Interviewer: The target is a type II toxin-antitoxin system RelE/ParE family toxin from Streptomyces: MRRCRVVYDPVAEKAHDAMPPRIRRRFDEVLAGTLATDPYGHGSSPVGGERDRRDATVDDVIIRYYVSGSVSTVTVVRVIRAEL

The starting nanobody, numbered sequentially along its chain, is: QVQLQESGGGLVQAGGSLRLSCAASGTISKRHVNGWYRQAPGKEREFVATITTDGTLKYADSVKGRFTISRDNAKNTVYLQMNSLKPEDTAVYYCAVHRLEYRRTLDVKIYWGQGTQVTVSS

Designer: All structures and outcomes here are computed predictions, untested by experiment.

Interviewer: What does p.Leu106Glu do in the binder's CDR3?

Designer: It scores far below the starting design, which remains the parent sequence. Leu106 lies against target Val6 and Asp28 and makes a backbone hydrogen bond with Val6. The mutant has no reliable pose, plausibly because glutamate replaces a hydrophobic contact with negative charge beside Asp28.

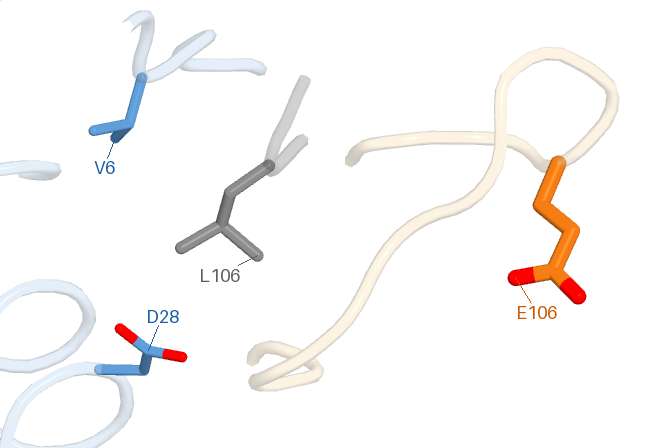
Binder p.Leu106Glu is overlaid on the earlier pose near target Val6 and Asp28, with the old side chain gray, the new orange and target residues blue. Dashes in these pictures mark polar contacts in a single prediction; the text follows the consensus of the predictions, so the two can differ.

Interviewer: And p.Val33Ile in CDR1 with p.Leu100Phe in CDR3?

Designer: That mutant ranks far lower. Binder Val33 touches target Glu29, while Leu100 covers Asp28, Glu29 and Ala32 on the target helix. No convincing complex emerges after the change. The larger side chains may crowd the helix, but I cannot separate their effects.

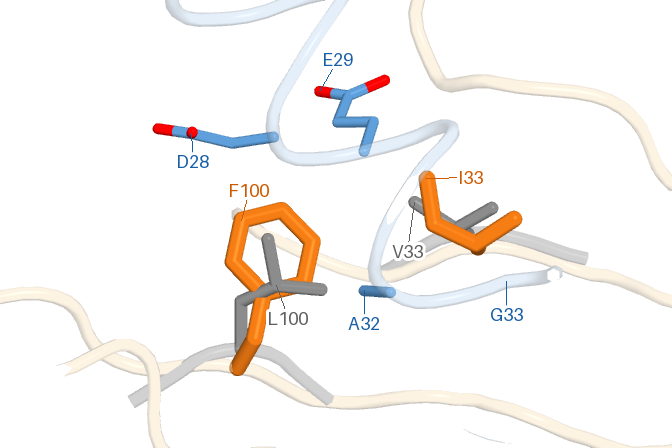
Binder p.Leu100Phe and p.Val33Ile appear with target Asp28, Glu29, Ala32 and Gly33.

Interviewer: What about p.His32Asn in CDR1?

Designer: It comes out ahead and becomes the parent sequence. Neither side chain has a lasting target contact. Elsewhere, binder Arg31 stops touching target Arg25, and framework Tyr37 loses its hydrogen bond to target Thr37, so the contacts do not explain the gain.

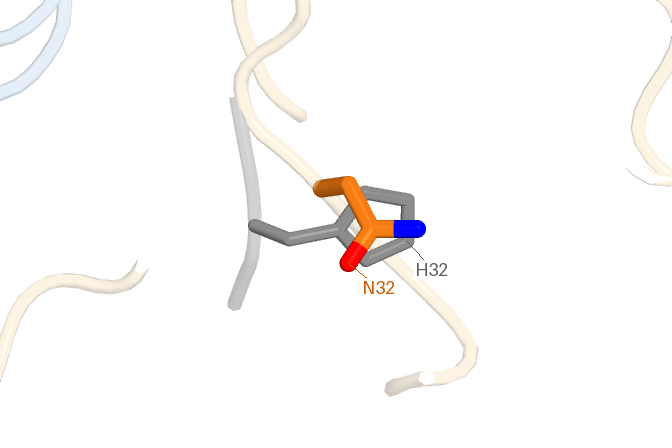
Binder p.His32Asn is shown with no target residue near enough to draw.

Interviewer: How do p.Thr50His and p.Thr53Arg fare in CDR2?

Designer: They rank lower. His50 adds target Val30 to threonine's contact with Gly33. Arg53 keeps the backbone hydrogen bond to target Glu29 and exchanges the side-chain one for a salt bridge, but sits near the target's positive Arg25. Binder Phe47 and Lys58 also lose some existing contacts. Repulsion or disturbed packing could outweigh the new bridge.

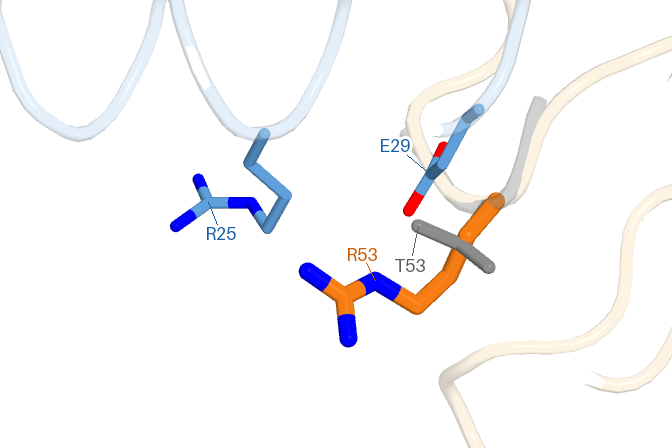
Binder p.Thr53Arg is drawn beside target Arg25 and Glu29.

Interviewer: What happens with p.Tyr102Phe and p.Ile110Pro in CDR3?

Designer: The mutant falls far behind, without a dependable pose. Binder Tyr102 hydrogen-bonds to target Asp28, and Ile110 pairs its backbone with target Arg2 while touching Arg2 and Thr37. Phenylalanine lacks the hydroxyl and proline lacks the backbone NH, so either could break an attachment.

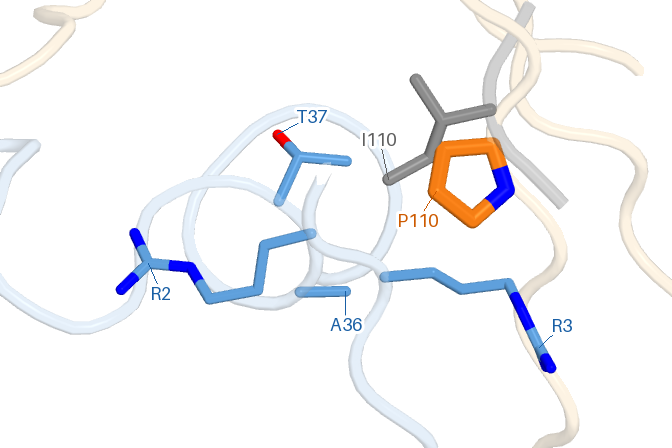
Binder p.Ile110Pro appears with target Arg2, Arg3, Ala36 and Thr37.

Interviewer: And p.Thr53Ser with p.Val108Ile?

Designer: This pair scores above the parent sequence and is carried forward. Ser53 preserves both hydrogen bonds to target Glu29. In CDR3, Ile108 retains valine's backbone bond to target Cys4 and contacts with Ala32 and Ala36, and now also rests against Cys4. Binder His98 gains a hydrogen bond to the Ala32 backbone. Neither substitution can take the credit alone.

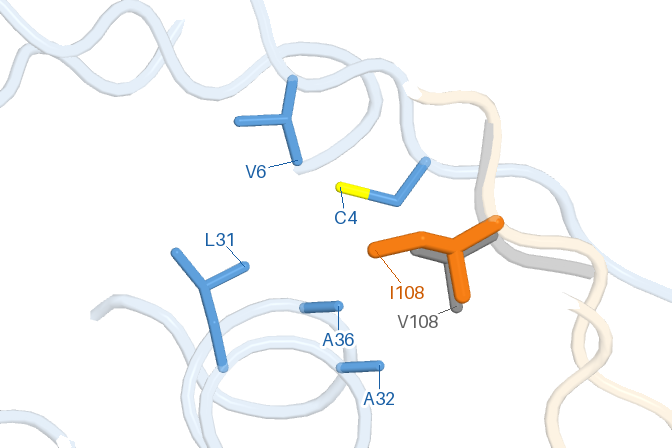
Binder p.Val108Ile sits among target Cys4, Val6, Leu31, Ala32 and Ala36.

Interviewer: What of p.Asn34Met, p.His98Leu and p.Thr105Val together?

Designer: They score below the parent sequence. Binder position 34 has no stable target contact either way, and position 105 touches target Arg5 and Val7 as before. Leu98 loses histidine's hydrogen bond to target Ala32 and trades contact with Gly33 for Thr37. Contacts of binder Phe47 and Lys58 shift too, leaving the cause uncertain.

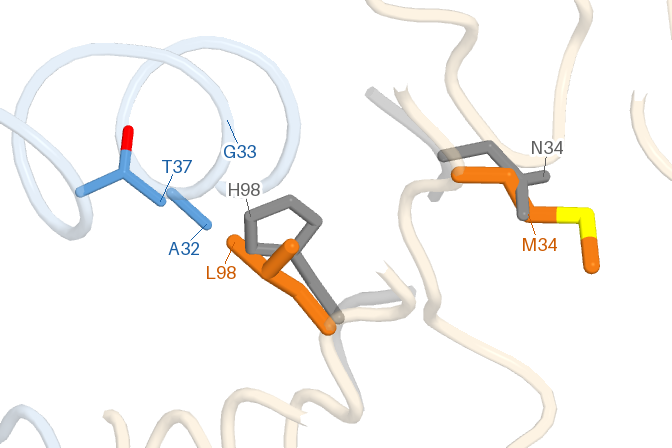
Binder p.His98Leu and p.Asn34Met are shown with target Ala32, Gly33 and Thr37.

Interviewer: How does p.Tyr111Asp do, at the end of CDR3?

Designer: It ranks lower. The tyrosine lies against target Met1, which aspartate hardly reaches, and binder Lys58 loses its salt bridge to target Asp59. A broad ring probably suits methionine better than a short, charged group does.

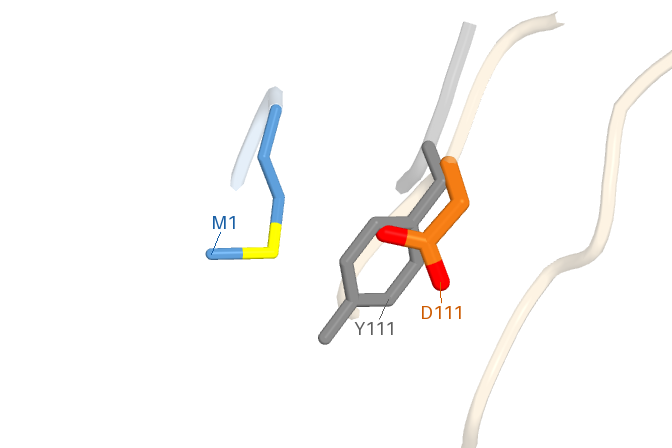
Binder p.Tyr111Asp is drawn beside target Met1.

Interviewer: What about p.Thr105Val, p.Asp107Glu and p.Lys109Asp in CDR3?

Designer: These come out ahead in the prediction, and all join the parent sequence. Val105 keeps the contacts with target Arg5 and Val7. Lys109 puts a positive charge near target Arg3, whereas Asp109 forms a salt bridge with it. The bridge from binder position 107 also moves from Arg5 to Arg3. Better charge matching is a likely explanation, though no substitution is isolated.

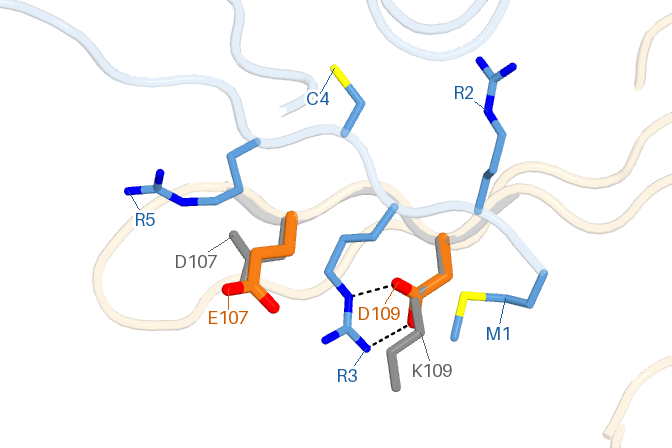
Binder p.Lys109Asp and p.Asp107Glu appear along target Met1 through Arg5.

Interviewer: And p.Thr50Ser, p.Asp109Leu and p.Ile110Met?

Designer: That combination comes out behind. Ser50 loses threonine's contact with target Gly33. Leu109 touches target Met1 and Arg3 but cannot form the salt bridge. Met110 keeps the backbone bond to target Arg2 and adds packing there, which apparently does not make up for the losses.

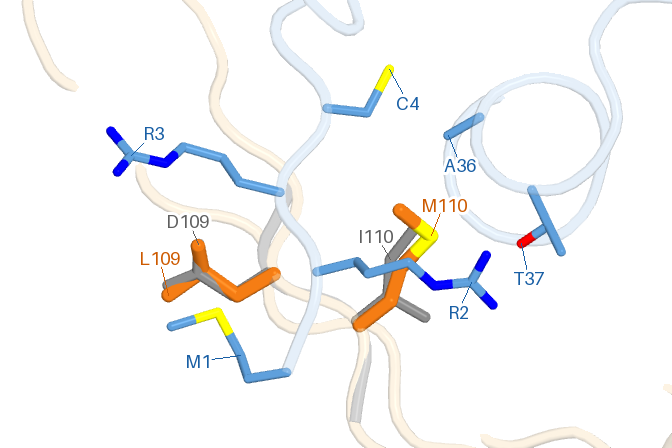
Binder p.Ile110Met and p.Asp109Leu are shown with target Met1 through Cys4, Ala36 and Thr37.

Interviewer: What does p.Thr52Ile do in CDR2?

Designer: It ranks about level, so the parent sequence stays. Isoleucine keeps the contacts with target Glu29 and Val30 and also reaches Arg26, but the extra contact brings no clear advantage.

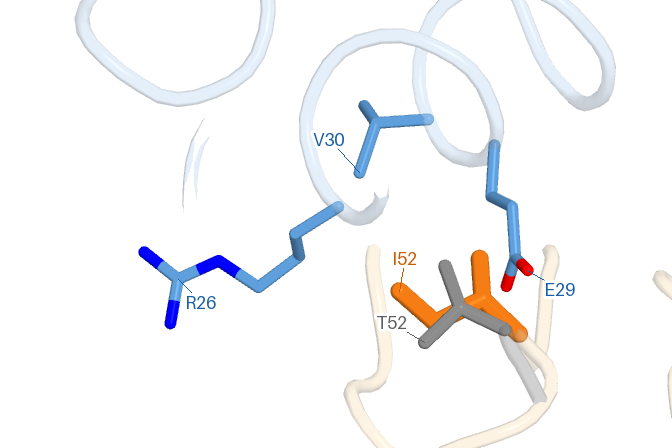
Binder p.Thr52Ile sits by target Arg26, Glu29 and Val30.

Interviewer: And p.Leu100Val?

Designer: The mutant scores far below the parent sequence. Leucine spans target Asp28, Glu29 and Ala32, while valine only grazes Ala32. Binder Thr50 also loses contact with target Gly33. Since valine is hydrophobic too, leucine's reach and shape seem to be what matters.

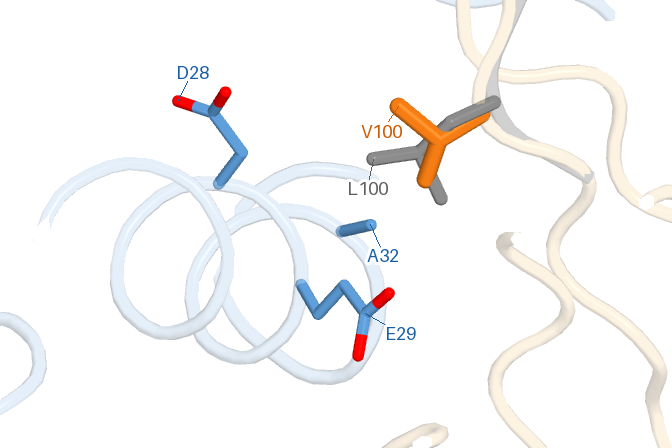
Binder p.Leu100Val faces target Asp28, Glu29 and Ala32.

Interviewer: What about going back to valine with p.Ile108Val?

Designer: It roughly ties, and Ile108 stays. Both residues make the backbone bond to target Cys4 and touch Ala32 and Ala36. The extra carbon seems to matter little here, which suggests, without proving, that Ser53 contributes to the earlier paired gain.

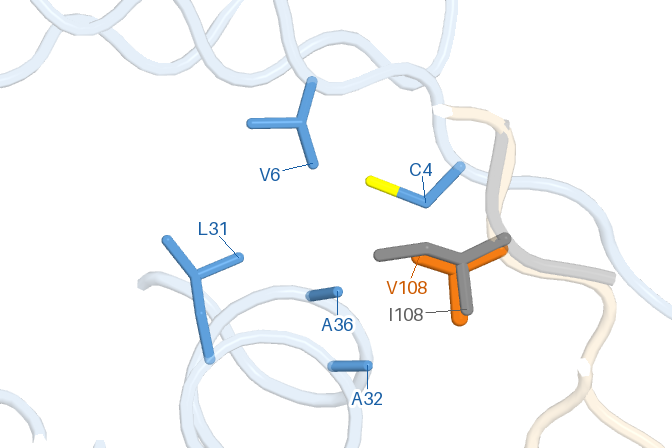
Binder p.Ile108Val sits among target Cys4, Val6, Leu31, Ala32 and Ala36.

Interviewer: How do p.His98Tyr, p.Leu100Lys and p.Asp109Ile fare?

Designer: They rank far lower, and the binder cannot be placed with confidence. In the parent sequence, His98 and Leu100 cover the target helix around Ala32, and Asp109 pairs with target Arg3. Added bulk, a charge in place of leucine and the missing acid could each contribute.

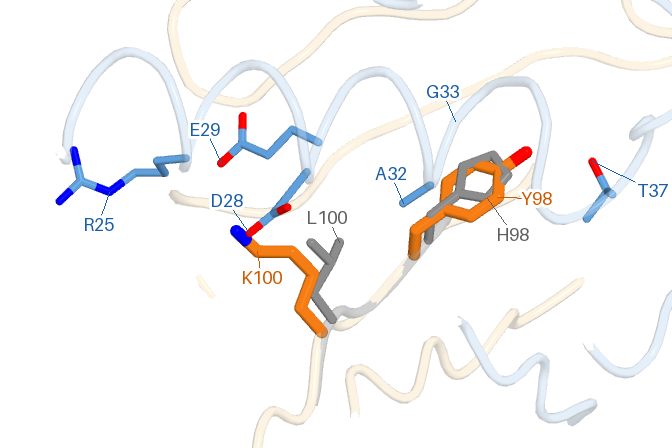
Binder p.His98Tyr and p.Leu100Lys appear with target Arg25, Asp28, Glu29, Ala32, Gly33 and Thr37.

Interviewer: What happens with p.Tyr102Thr and p.Leu106Gly?

Designer: The prediction puts them far behind. Thr102 loses tyrosine's hydrogen bond and packing with target Asp28. Gly106 retains the backbone bond to target Val6 but has no side chain to cover Val6 and Asp28. Binder Arg31 gains a salt bridge to target Glu29, apparently too little to compensate for stripping this patch.

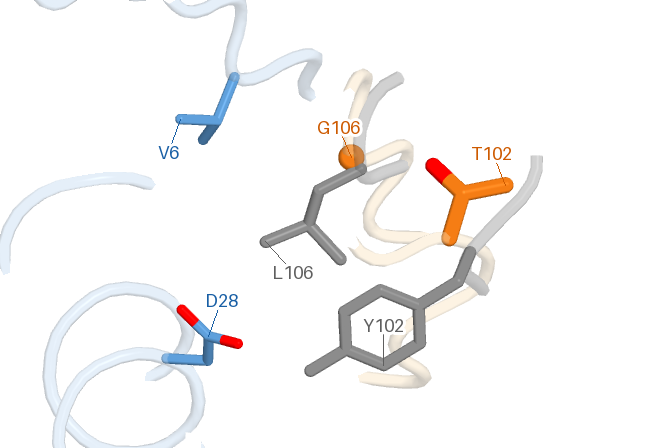
Binder p.Leu106Gly and p.Tyr102Thr are drawn with target Val6 and Asp28.

Interviewer: And p.Thr56Glu, p.Tyr102Phe and p.Ile110Val?

Designer: This mutant scores far below the parent sequence. In CDR2, Glu56 adds a salt bridge to target Arg26 but lies near the target's negative Asp59. Phe102 touches target Asp28 without the hydrogen bond. Val110 keeps isoleucine's contacts, yet binder Tyr37 loses its hold on target Thr37. Both mutants containing Phe102 fare badly, which casts suspicion on the missing hydroxyl without isolating it.

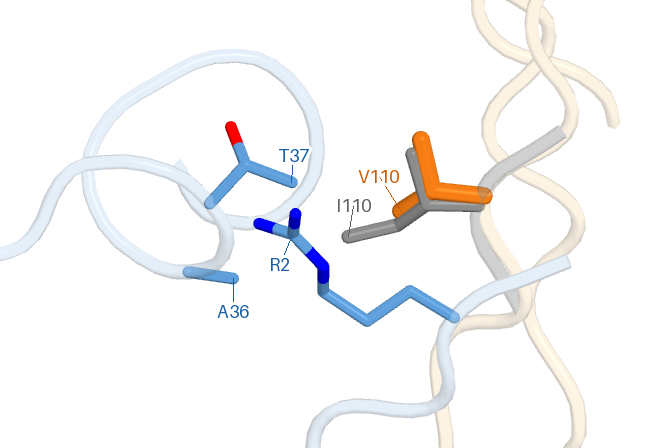
Binder p.Ile110Val appears with target Arg2, Ala36 and Thr37.

Interviewer: What does p.Asp54Asn do in CDR2?

Designer: It ranks lower. Asparagine removes a negative charge near target Glu29 and only brushes that residue. One might expect this to help, so the local contacts do not explain the result. Elsewhere, binder Tyr37 loses its hydrogen bond to target Thr37, which the current parent sequence makes.

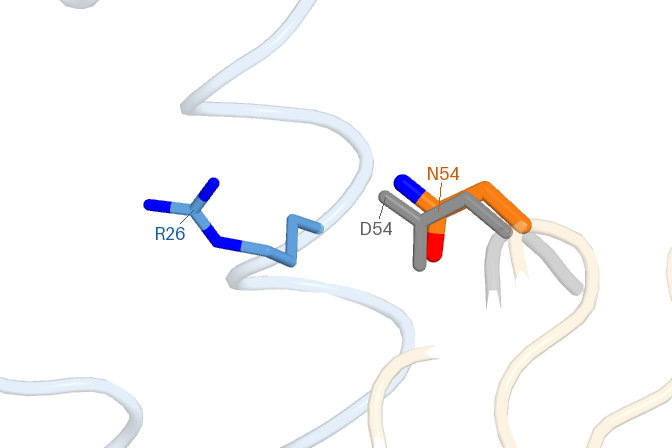
Binder p.Asp54Asn is drawn beside target Arg26.

Interviewer: What about p.Leu57Thr, p.His98Leu and p.Glu107Asp?

Designer: They score about the same as the parent sequence and are not kept. Binder position 57 has no persistent target contact either way. Leu98 still touches target Ala32 and Gly33 without the hydrogen bond, and Asp107 moves the salt bridge from target Arg3 to Arg5. Histidine's bond therefore seems dispensable in this combination.

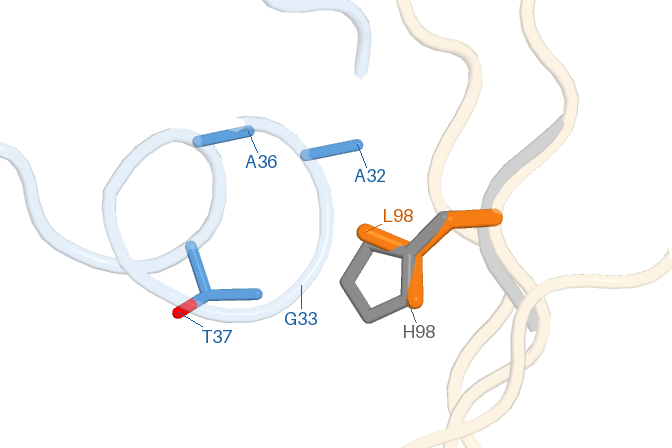
Binder p.His98Leu is shown with target Ala32, Gly33, Ala36 and Thr37.

Interviewer: Which design ranks highest overall?

Designer: The one carrying p.His32Asn, p.Thr53Ser, p.Thr105Val, p.Asp107Glu, p.Val108Ile and p.Lys109Asp. It ranks far above the start, with a confidently predicted interface.

Its sequence is: QVQLQESGGGLVQAGGSLRLSCAASGTISKRNVNGWYRQAPGKEREFVATITSDGTLKYADSVKGRFTISRDNAKNTVYLQMNSLKPEDTAVYYCAVHRLEYRRVLEIDIYWGQGTQVTVSS

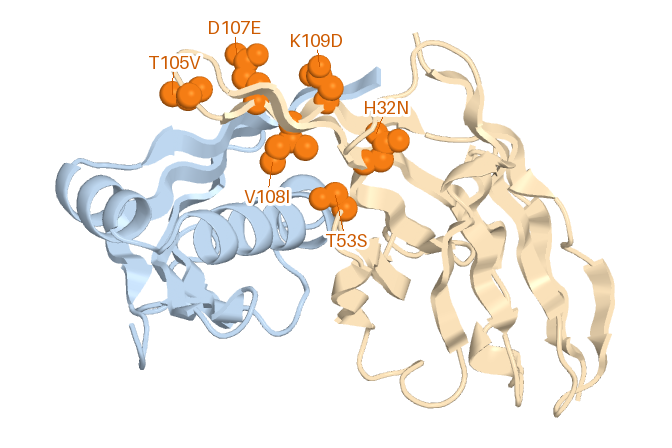
The whole final complex shows the target in pale blue and the binder in pale orange, with side chains that differ from the start as orange spheres.

Interviewer: What does this target want from a binder?

Designer: The predictions favor a CDR3 that pairs with the target's first strand while covering the neighbouring helix. Binder positions 106, 108 and 110 make backbone bonds to target Val6, Cys4 and Arg2, and suit hydrophobic side chains: leucine at 106, isoleucine or valine at 108, and isoleucine at 110. Against the helix, binder Leu100 has the clearest support. Tyr102 at target Asp28 also looks important, though that evidence comes from combined substitutions.

They also favor acidic residues at binder positions 107 and 109 facing target Arg3, tyrosine at 111 against target Met1, and a small hydroxyl side chain at 53 for target Glu29. Binder Asn32 and Asp54 are preferred for reasons the contacts leave unclear.

They argue against shortening binder Leu100 or putting an acid at 106 or 111 and, less directly, against proline at 110 or extra bulk at 100. A new salt bridge or added contact does not by itself make a design rank higher.